# Exploring a nanobody interface with TsaE

Target, the tRNA threonylcarbamoyladenosine biosynthesis protein TsaE from Planctomycetia: MKYSTLIFESHSISDTLRFGRAFADALPEQAAVALHGTLGAGKTLLVQGMASALGIDPHTVTSPTFVICNEYIGRKTLIHADVYRLNDSDDFLAIGGAEWFQSNAITLIEWAEKIDDCLPLNLYTVTISQRSESARQILLESPCQGVTDAVSAAIMAS

Starting nanobody: QVQLVESGGGLVQTGGSLRLSCAASGRTFSSVAMGWFRQAPGKEREFVSSIITDTGRTFYANSVKGRFTISRDNAKNTVYLQMNSLKAEDTAVYYCAAARLFIVDDFNEALYDYWGQGTQVTVSS

Structure prediction before any mutation:
Amino acid sequence: MKYSTLIFESHSISDTLRFGRAFADALPEQAAVALHGTLGAGKTLLVQGMASALGIDPHTVTSPTFVICNEYIGRKTLIHADVYRLNDSDDFLAIGGAEWFQSNAITLIEWAEKIDDCLPLNLYTVTISQRSESARQILLESPCQGVTDAVSAAIMAS
Amino acid sequence: QVQLVESGGGLVQTGGSLRLSCAASGRTFSSVAMGWFRQAPGKEREFVSSIITDTGRTFYANSVKGRFTISRDNAKNTVYLQMNSLKAEDTAVYYCAAARLFIVDDFNEALYDYWGQGTQVTVSS
């Protein structure tokens, strides 16, 4: 399996939303995504962009930190989970989290390193870092070159 | 508006050296990668070298590897191309380019958002 790396500089809210839309459209209907970034880096904003591309009202998208998991149903199903409050993989398995990866859904996991031994081998990784107050860097590591190419094409076209 | 301004081109003899510079103008210019492309008369523009802004990781076309060195001055938003052991086949207009999106090991010029006007490099025997 060959991983590809895409690096994107976001200068605005609209840039991050655009990345989210491109990513959601490029992903297969069943995919596991580790989503990294500090609080306030733009993780929920990226997910709002993904939701809008899938026909999900982005205003319904909220952070899953306290509720652990939110499920959104659109053209593709989006599961957005934050496992920060879980102790380990045993807790993740106890809440049925492993079944999310086998469902027909895009599963986004924040703090995925806490459940590393439960993650599938075909894992996408997205990291959002703050560059300045308005600028972010978004790093995509993809097990599929086709997804990387599709994201690039969609961003360059808009 | 961001402008890239190349300098350092000129006429040099085979085996000689030149150093190209590319300065980005603009108060808030930011990019994930900067690089160099070149276009010889009658040929398509081709990738020469690039550098990732944050990591400093460099990439080179096979035809220049070992002879050219790309570097970046982080404080000045300036990239340099040190060209050594120049050959007649290096004669071209050299373009500086910058990208807000970069795919590792993908050197397609379509990924680059910003371009300079070019600087002529002529290598004579």

The site combines a target strand, S4 to S10, with a helix bearing T148, S152 and I155. The nanobody's CDR3 runs along the strand, with R100, F102 and V104 making backbone hydrogen bonds to target E9, I7 and T5, while CDR1 and CDR2 touch the strand and nearby R131 and Q137. Numbering is sequential along each chain and follows no antibody scheme.

Nothing here is measured: the structures are computed, and the effect of each change is inferred from the modelled interface. Each mutant is built on, and compared with, the best design so far, the incumbent.

## S31G, D54G and I103R

With S31G, D54G and I103R, the binder is predicted to bind much less avidly. No reliable complex emerges. Binder S31 only grazed the target, but D54 formed a salt bridge with target R131 and a hydrogen bond to Q137, which glycine cannot supply. Binder I103 lay against target L6 and T148, a largely nonpolar spot that probably suits arginine poorly. Either change could be responsible, and the starting design stays.

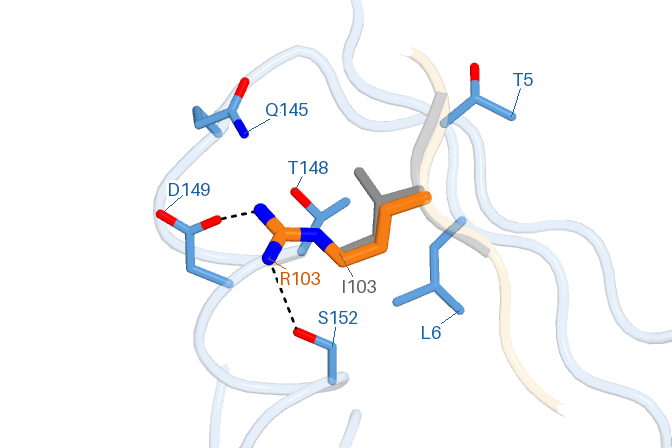
I103R near target L6, T148 and D149, with the old side chain gray, the new one orange and target residues blue. The close-ups each come from a single predicted structure, whose polar contacts are dashed; the text follows the consensus of the predictions, so the two can differ.

## V32A, I103L and L111Y

For the V32A, I103L and L111Y mutant, predicted affinity improves. In CDR1, A32 keeps target I7 but gives up F8 and E9. In CDR3, L103 covers target L6 and T148 as isoleucine did, and Y111 rests on M156, which leucine only brushed. Binder L101 also reaches M156, and D106 no longer sits near the like charge of target D149. Better coverage of the helix is a plausible explanation, though no replacement is isolated. All three enter the incumbent.

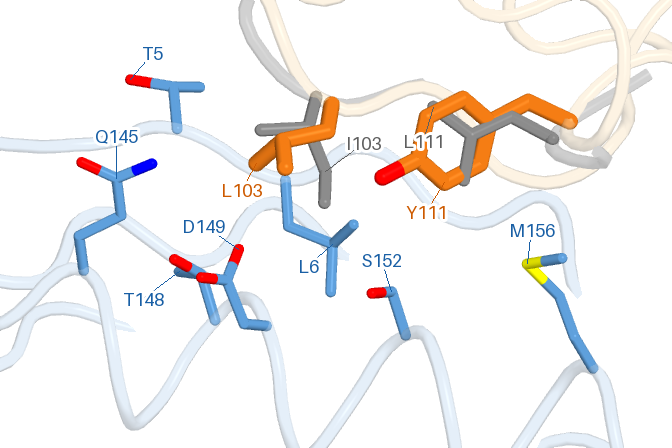
I103L and L111Y with target L6, T148, S152 and M156.

## R100V, L103I and V104Y

It would seem that R100V, L103I and V104Y leave predicted affinity far lower. The binder has no dependable placement. Valine cannot reproduce R100's salt bridge to target D15 and has less reach toward H11, while tyrosine adds bulk where binder V104 met target T5. L103I merely restores the starting residue, so suspicion falls on the other two. None is kept.

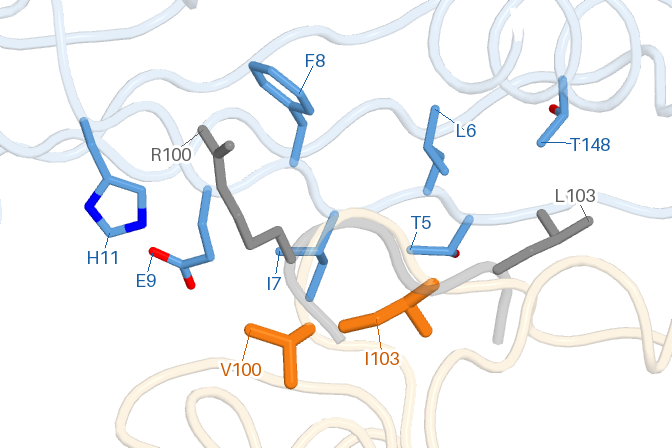
R100V and L103I beside the target strand from T5 to E9, with H11 and T148.

## S31N, R100S and F102W

With S31N, R100S and F102W, expected affinity falls far below the incumbent's. The model cannot settle on a complex. Binder S31 was peripheral, and F102 bonded to target I7 through its backbone, which tryptophan could in principle also do. Losing R100's charge and reach is the likeliest cause, and the incumbent stands.

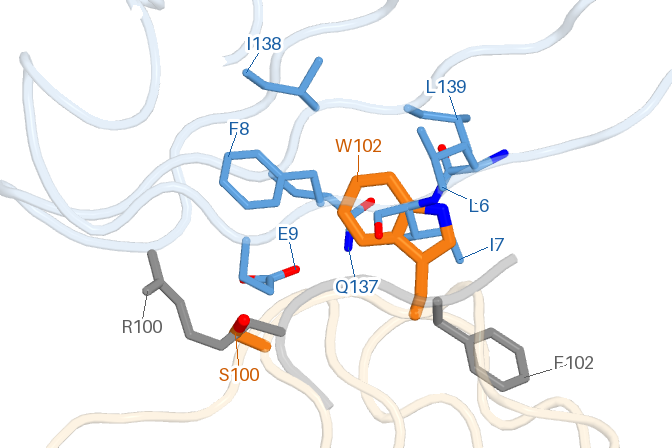
R100S and F102W, overlaid on the earlier pose, near target I7, F8, E9 and Q137.

## V104S, D105S and N108S

The V104S, D105S and N108S mutant is predicted to bind more tightly. Binder S104 keeps valine's packing and backbone pairing with target T5 and adds a hydrogen bond to that residue's backbone. D105 had no stable partner, whereas S105 touches target Q145 and hydrogen-bonds to D149, where a hydroxyl should be more welcome than another acid.

Position 108 makes no persistent contact before or after. Elsewhere, binder R100 and F102 now pack against target E9 and I7, respectively. The new polar contacts may explain the gain, and all three serines are carried forward.

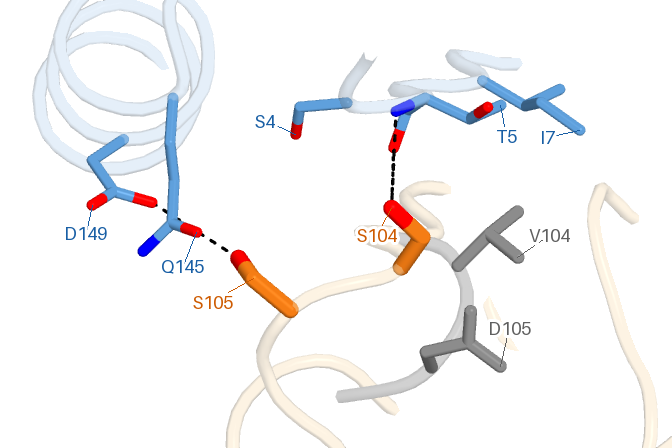
V104S and D105S with target T5, Q145 and D149.

## R100I, F102V and Y111K

With R100I, F102V and Y111K, the modelled binder may well bind far less avidly. Its position becomes uncertain. Isoleucine cannot pair with target D15, valine offers target I7 less surface, and lysine puts a charge where a ring lay on target M156. Any of these could contribute, and none is adopted.

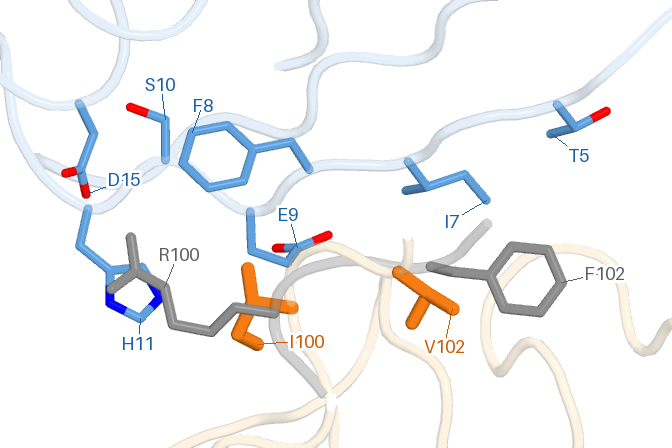
R100I and F102V, overlaid on the earlier pose, near target I7, E9, H11 and D15.

## S30A and L101I

For the S30A and L101I mutant, predicted affinity holds about steady. Alanine gives up binder S30's hydrogen bond to target E9 and only skims the surface. I101 retains target F8, I155 and M156 but loses L6 and S152. The hydrogen bond therefore looks dispensable, and the hydrophobic patch seems to accept either aliphatic shape. Without a gain, the incumbent remains.

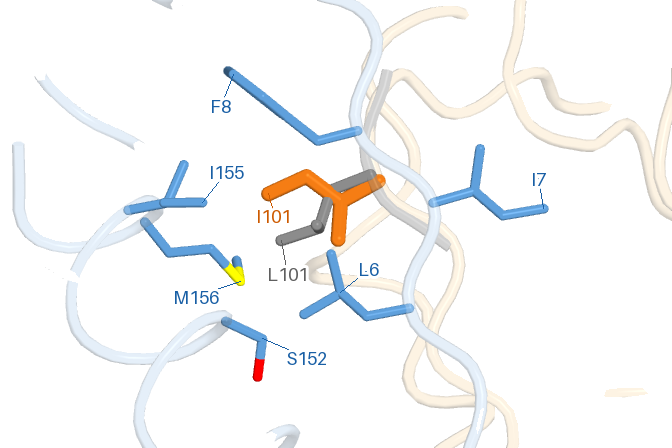
L101I among target L6, F8, S152, I155 and M156.

## S31F, F102W and A110G

S31F, F102W and A110G appear to leave predicted affinity roughly where it was. Binder positions 31 and 110 remain marginal to the interface. W102 preserves the contacts with target I7 and extends to T5, while binder S30 gains a backbone hydrogen bond to target H11 and L103 reaches S152. These additions bring no evident benefit and the mutant is set aside, but its tolerance of tryptophan makes F102W an unlikely cause of the earlier drop.

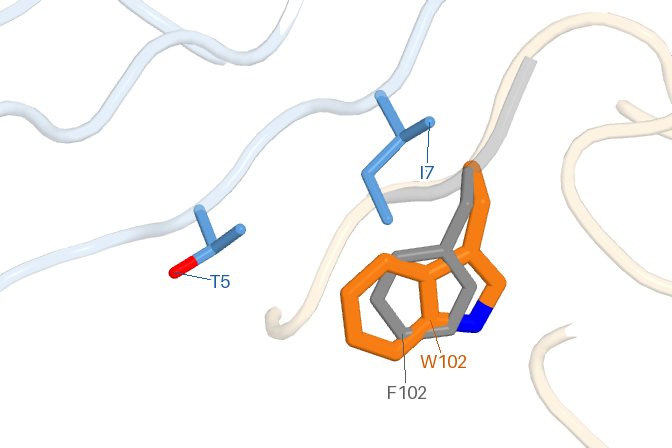
F102W beside target T5 and I7.

## R100H, L101H and F102V

Computed affinity is greatly diminished with R100H, L101H and F102V. No convincing arrangement is found. Histidine is shorter than arginine and mostly neutral, a poor partner for target D15. At binder position 101 it also introduces polar atoms among target L6, F8 and I155, while V102 removes the ring beside I7. The effects cannot be separated, and the incumbent is unchanged.

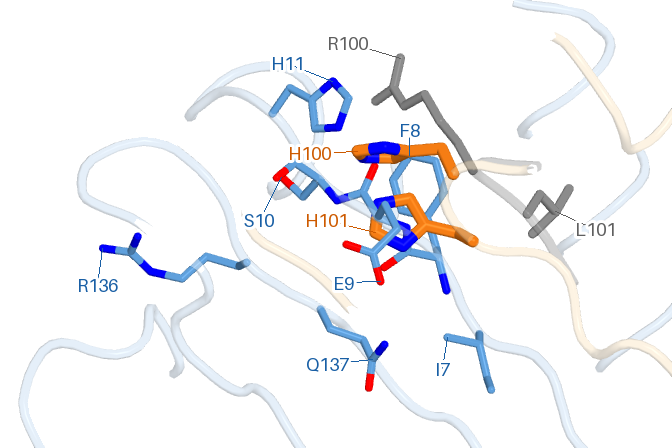
L101H and R100H, overlaid on the earlier pose, near target I7, F8, E9 and H11.

## R100F and S105Q

The R100F and S105Q mutant is expected to bind much more loosely. The prediction yields no trustworthy complex. Phenylalanine supplies bulk but no charge for target D15, which suggests that size alone is insufficient at binder position 100. Glutamine might also be too long for serine's place by target Q145 and D149. Neither is retained.

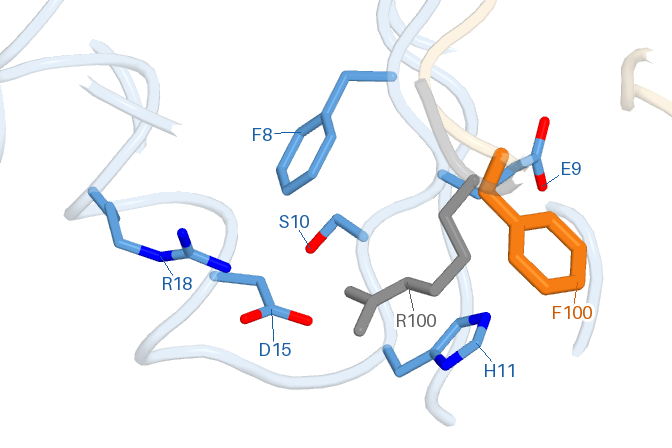
R100F, overlaid on the earlier pose, near target E9, H11, D15 and R18.

## A32E, I52F and R100L

With A32E, I52F and R100L, the binder is predicted to hold the target far less avidly. Its placement is unresolved. Binder A32 and I52 both lay against target I7, where a charge or a larger ring may fit badly, and E32 could also be repelled by target E9. Leucine at 100 cannot make the salt bridge. The incumbent stays.

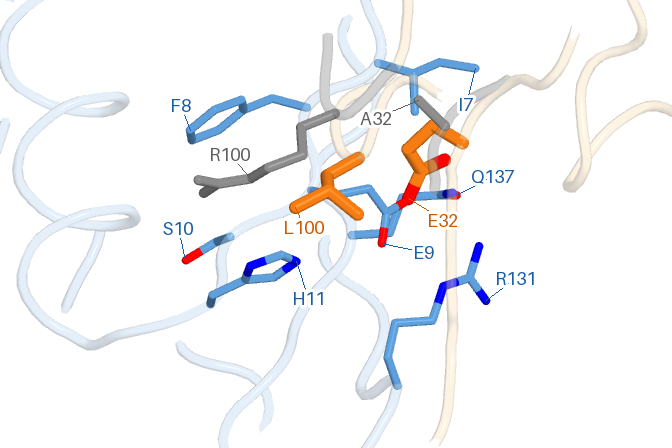
R100L and A32E, overlaid on the earlier pose, near target I7, E9, H11 and R131.

## S30W, I52Y and R100H

For the S30W, I52Y and R100H mutant, modelled affinity declines sharply. There is no reliable structure to inspect. Large rings replace the binder's serine beside target E9 and isoleucine beside I7, so crowding is possible, and histidine is unlikely to replace arginine's pairing with D15. All three are discarded.

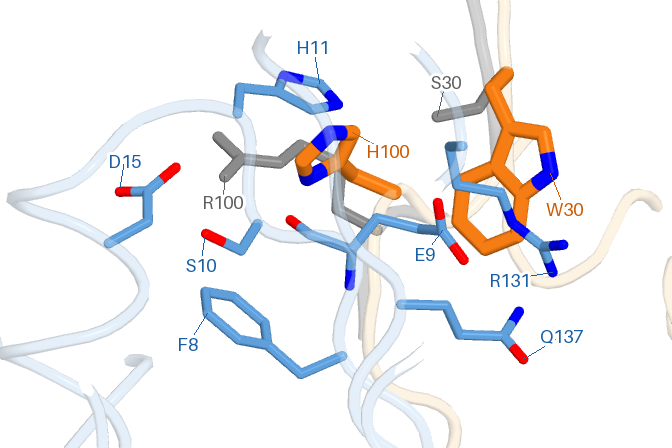
R100H and S30W, overlaid on the earlier pose, near target E9, H11, D15 and R131.

## S30Y, R100T and F102V

It would seem that S30Y, R100T and F102V leave predicted affinity much lower. Here the complex can still be read. Binder Y30 trades serine's hydrogen bond to target E9 for packing across E9, H11, R131, S132 and A135, with hydrogen bonds to H11 and the R131 backbone. V102 keeps phenylalanine's contacts with target I7.

T100, however, retains only its backbone pairing with target E9, losing the D15 salt bridge and the packing on E9 and H11. Binder L103 gains target S152, but I52 leaves I7, and S105 leaves Q145 and D149. An expanded CDR1 footprint apparently cannot offset these losses, and the incumbent is kept.

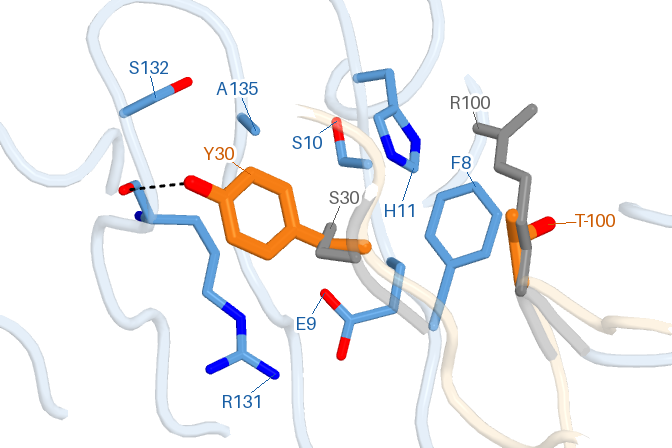
R100T and S30Y with target E9, H11, R131, S132 and A135.

## L101F, S105R and A110D

Predicted affinity drops far below the incumbent's with L101F, S105R and A110D. The binder finds no assured position even though R100 is intact. Phenylalanine may be too bulky for leucine's place between the target strand and helix. R105 could in principle pair with target D149 but needs much more room than serine, and D110 brings a charge near target M156. The cause remains open, and none is carried forward.

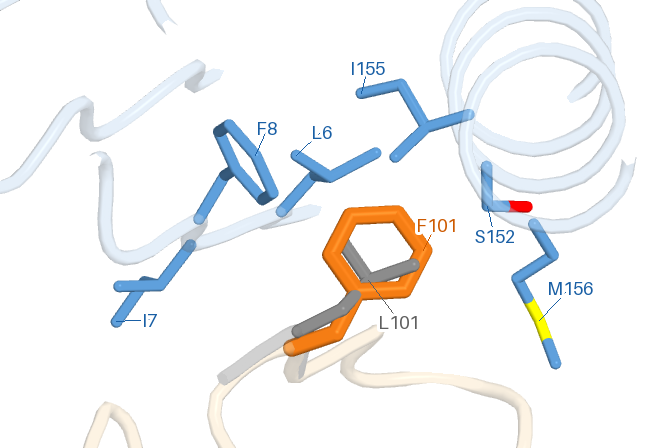
L101F among target L6, F8, S152, I155 and M156.

## A32K, R100Q and L103Y

The A32K, R100Q and L103Y mutant is modelled as binding far more loosely. No well-defined complex results. Glutamine can hydrogen-bond but lacks a charge for target D15. Lysine puts a long, charged side chain beside target I7, and tyrosine may overfill the space by target L6 and T148. The incumbent stands.

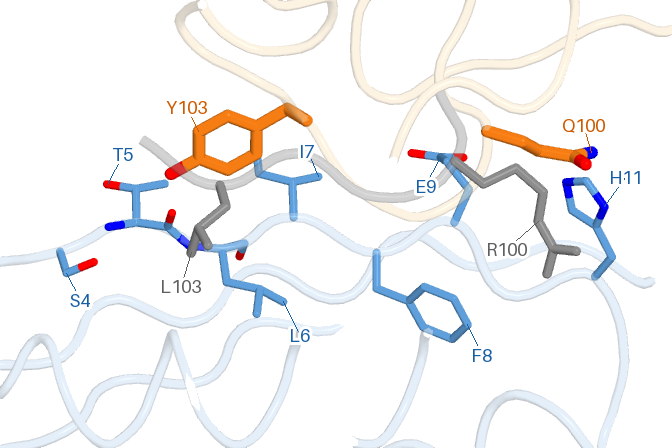
L103Y and R100Q, overlaid on the earlier pose, along target S4 to E9 and H11.

## D54S and S104D

With D54S and S104D, the prediction is that the binder binds more avidly. Binder S54 loses the salt bridge to target R131 but keeps the hydrogen bond to Q137, so that bridge seems inessential. D104 preserves serine's contacts with target T5 and adds packing against S4, while binder L103 shifts from target T148 to S152. These modest changes do not clearly explain the gain. Both replacements join the incumbent.

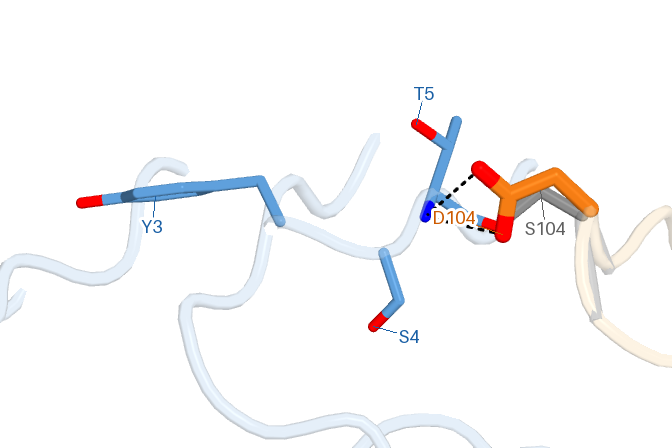
S104D beside target Y3, S4 and T5.

## The resulting design

The best design overall is that last mutant, with a confidently modelled interface and far better predicted binding than the start. It carries V32A, D54S, I103L, V104D, D105S, N108S and L111Y.

Its sequence: QVQLVESGGGLVQTGGSLRLSCAASGRTFSSAAMGWFRQAPGKEREFVSSIITSTGRTFYANSVKGRFTISRDNAKNTVYLQMNSLKAEDTAVYYCAAARLFLDSDFSEAYYDYWGQGTQVTVSS

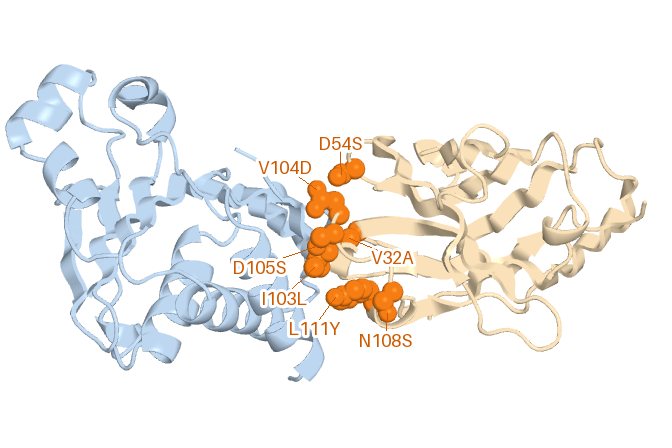
The whole final complex, with the target pale blue, the binder pale orange and side chains that differ from the start as orange spheres.

## What this target wants

The predictions favor a CDR3 that pairs with the target strand through the backbones of binder positions 100, 102 and 104. Keep arginine at 100, reaching target D15 and H11, despite the nearby positive charge of R18. Every mutant lacking it fares far worse, although each also carries other replacements.

On the hydrophobic surface between strand and helix, the models favor leucine or isoleucine at binder positions 101 and 103, with tyrosine at 111 against target M156. Phenylalanine or tryptophan suits 102, beside target I7. Small polar side chains suit the margins: aspartate or serine at 104 by target T5, serine at 105 by Q145, and serine at 54 bonding to Q137.

Beyond preserving R100, the predictions argue against rings or charges at binder positions 101 and 103, charges at 32, rings at 52 and long side chains at 105. Those warnings are provisional, because each such replacement appears only in combination with others.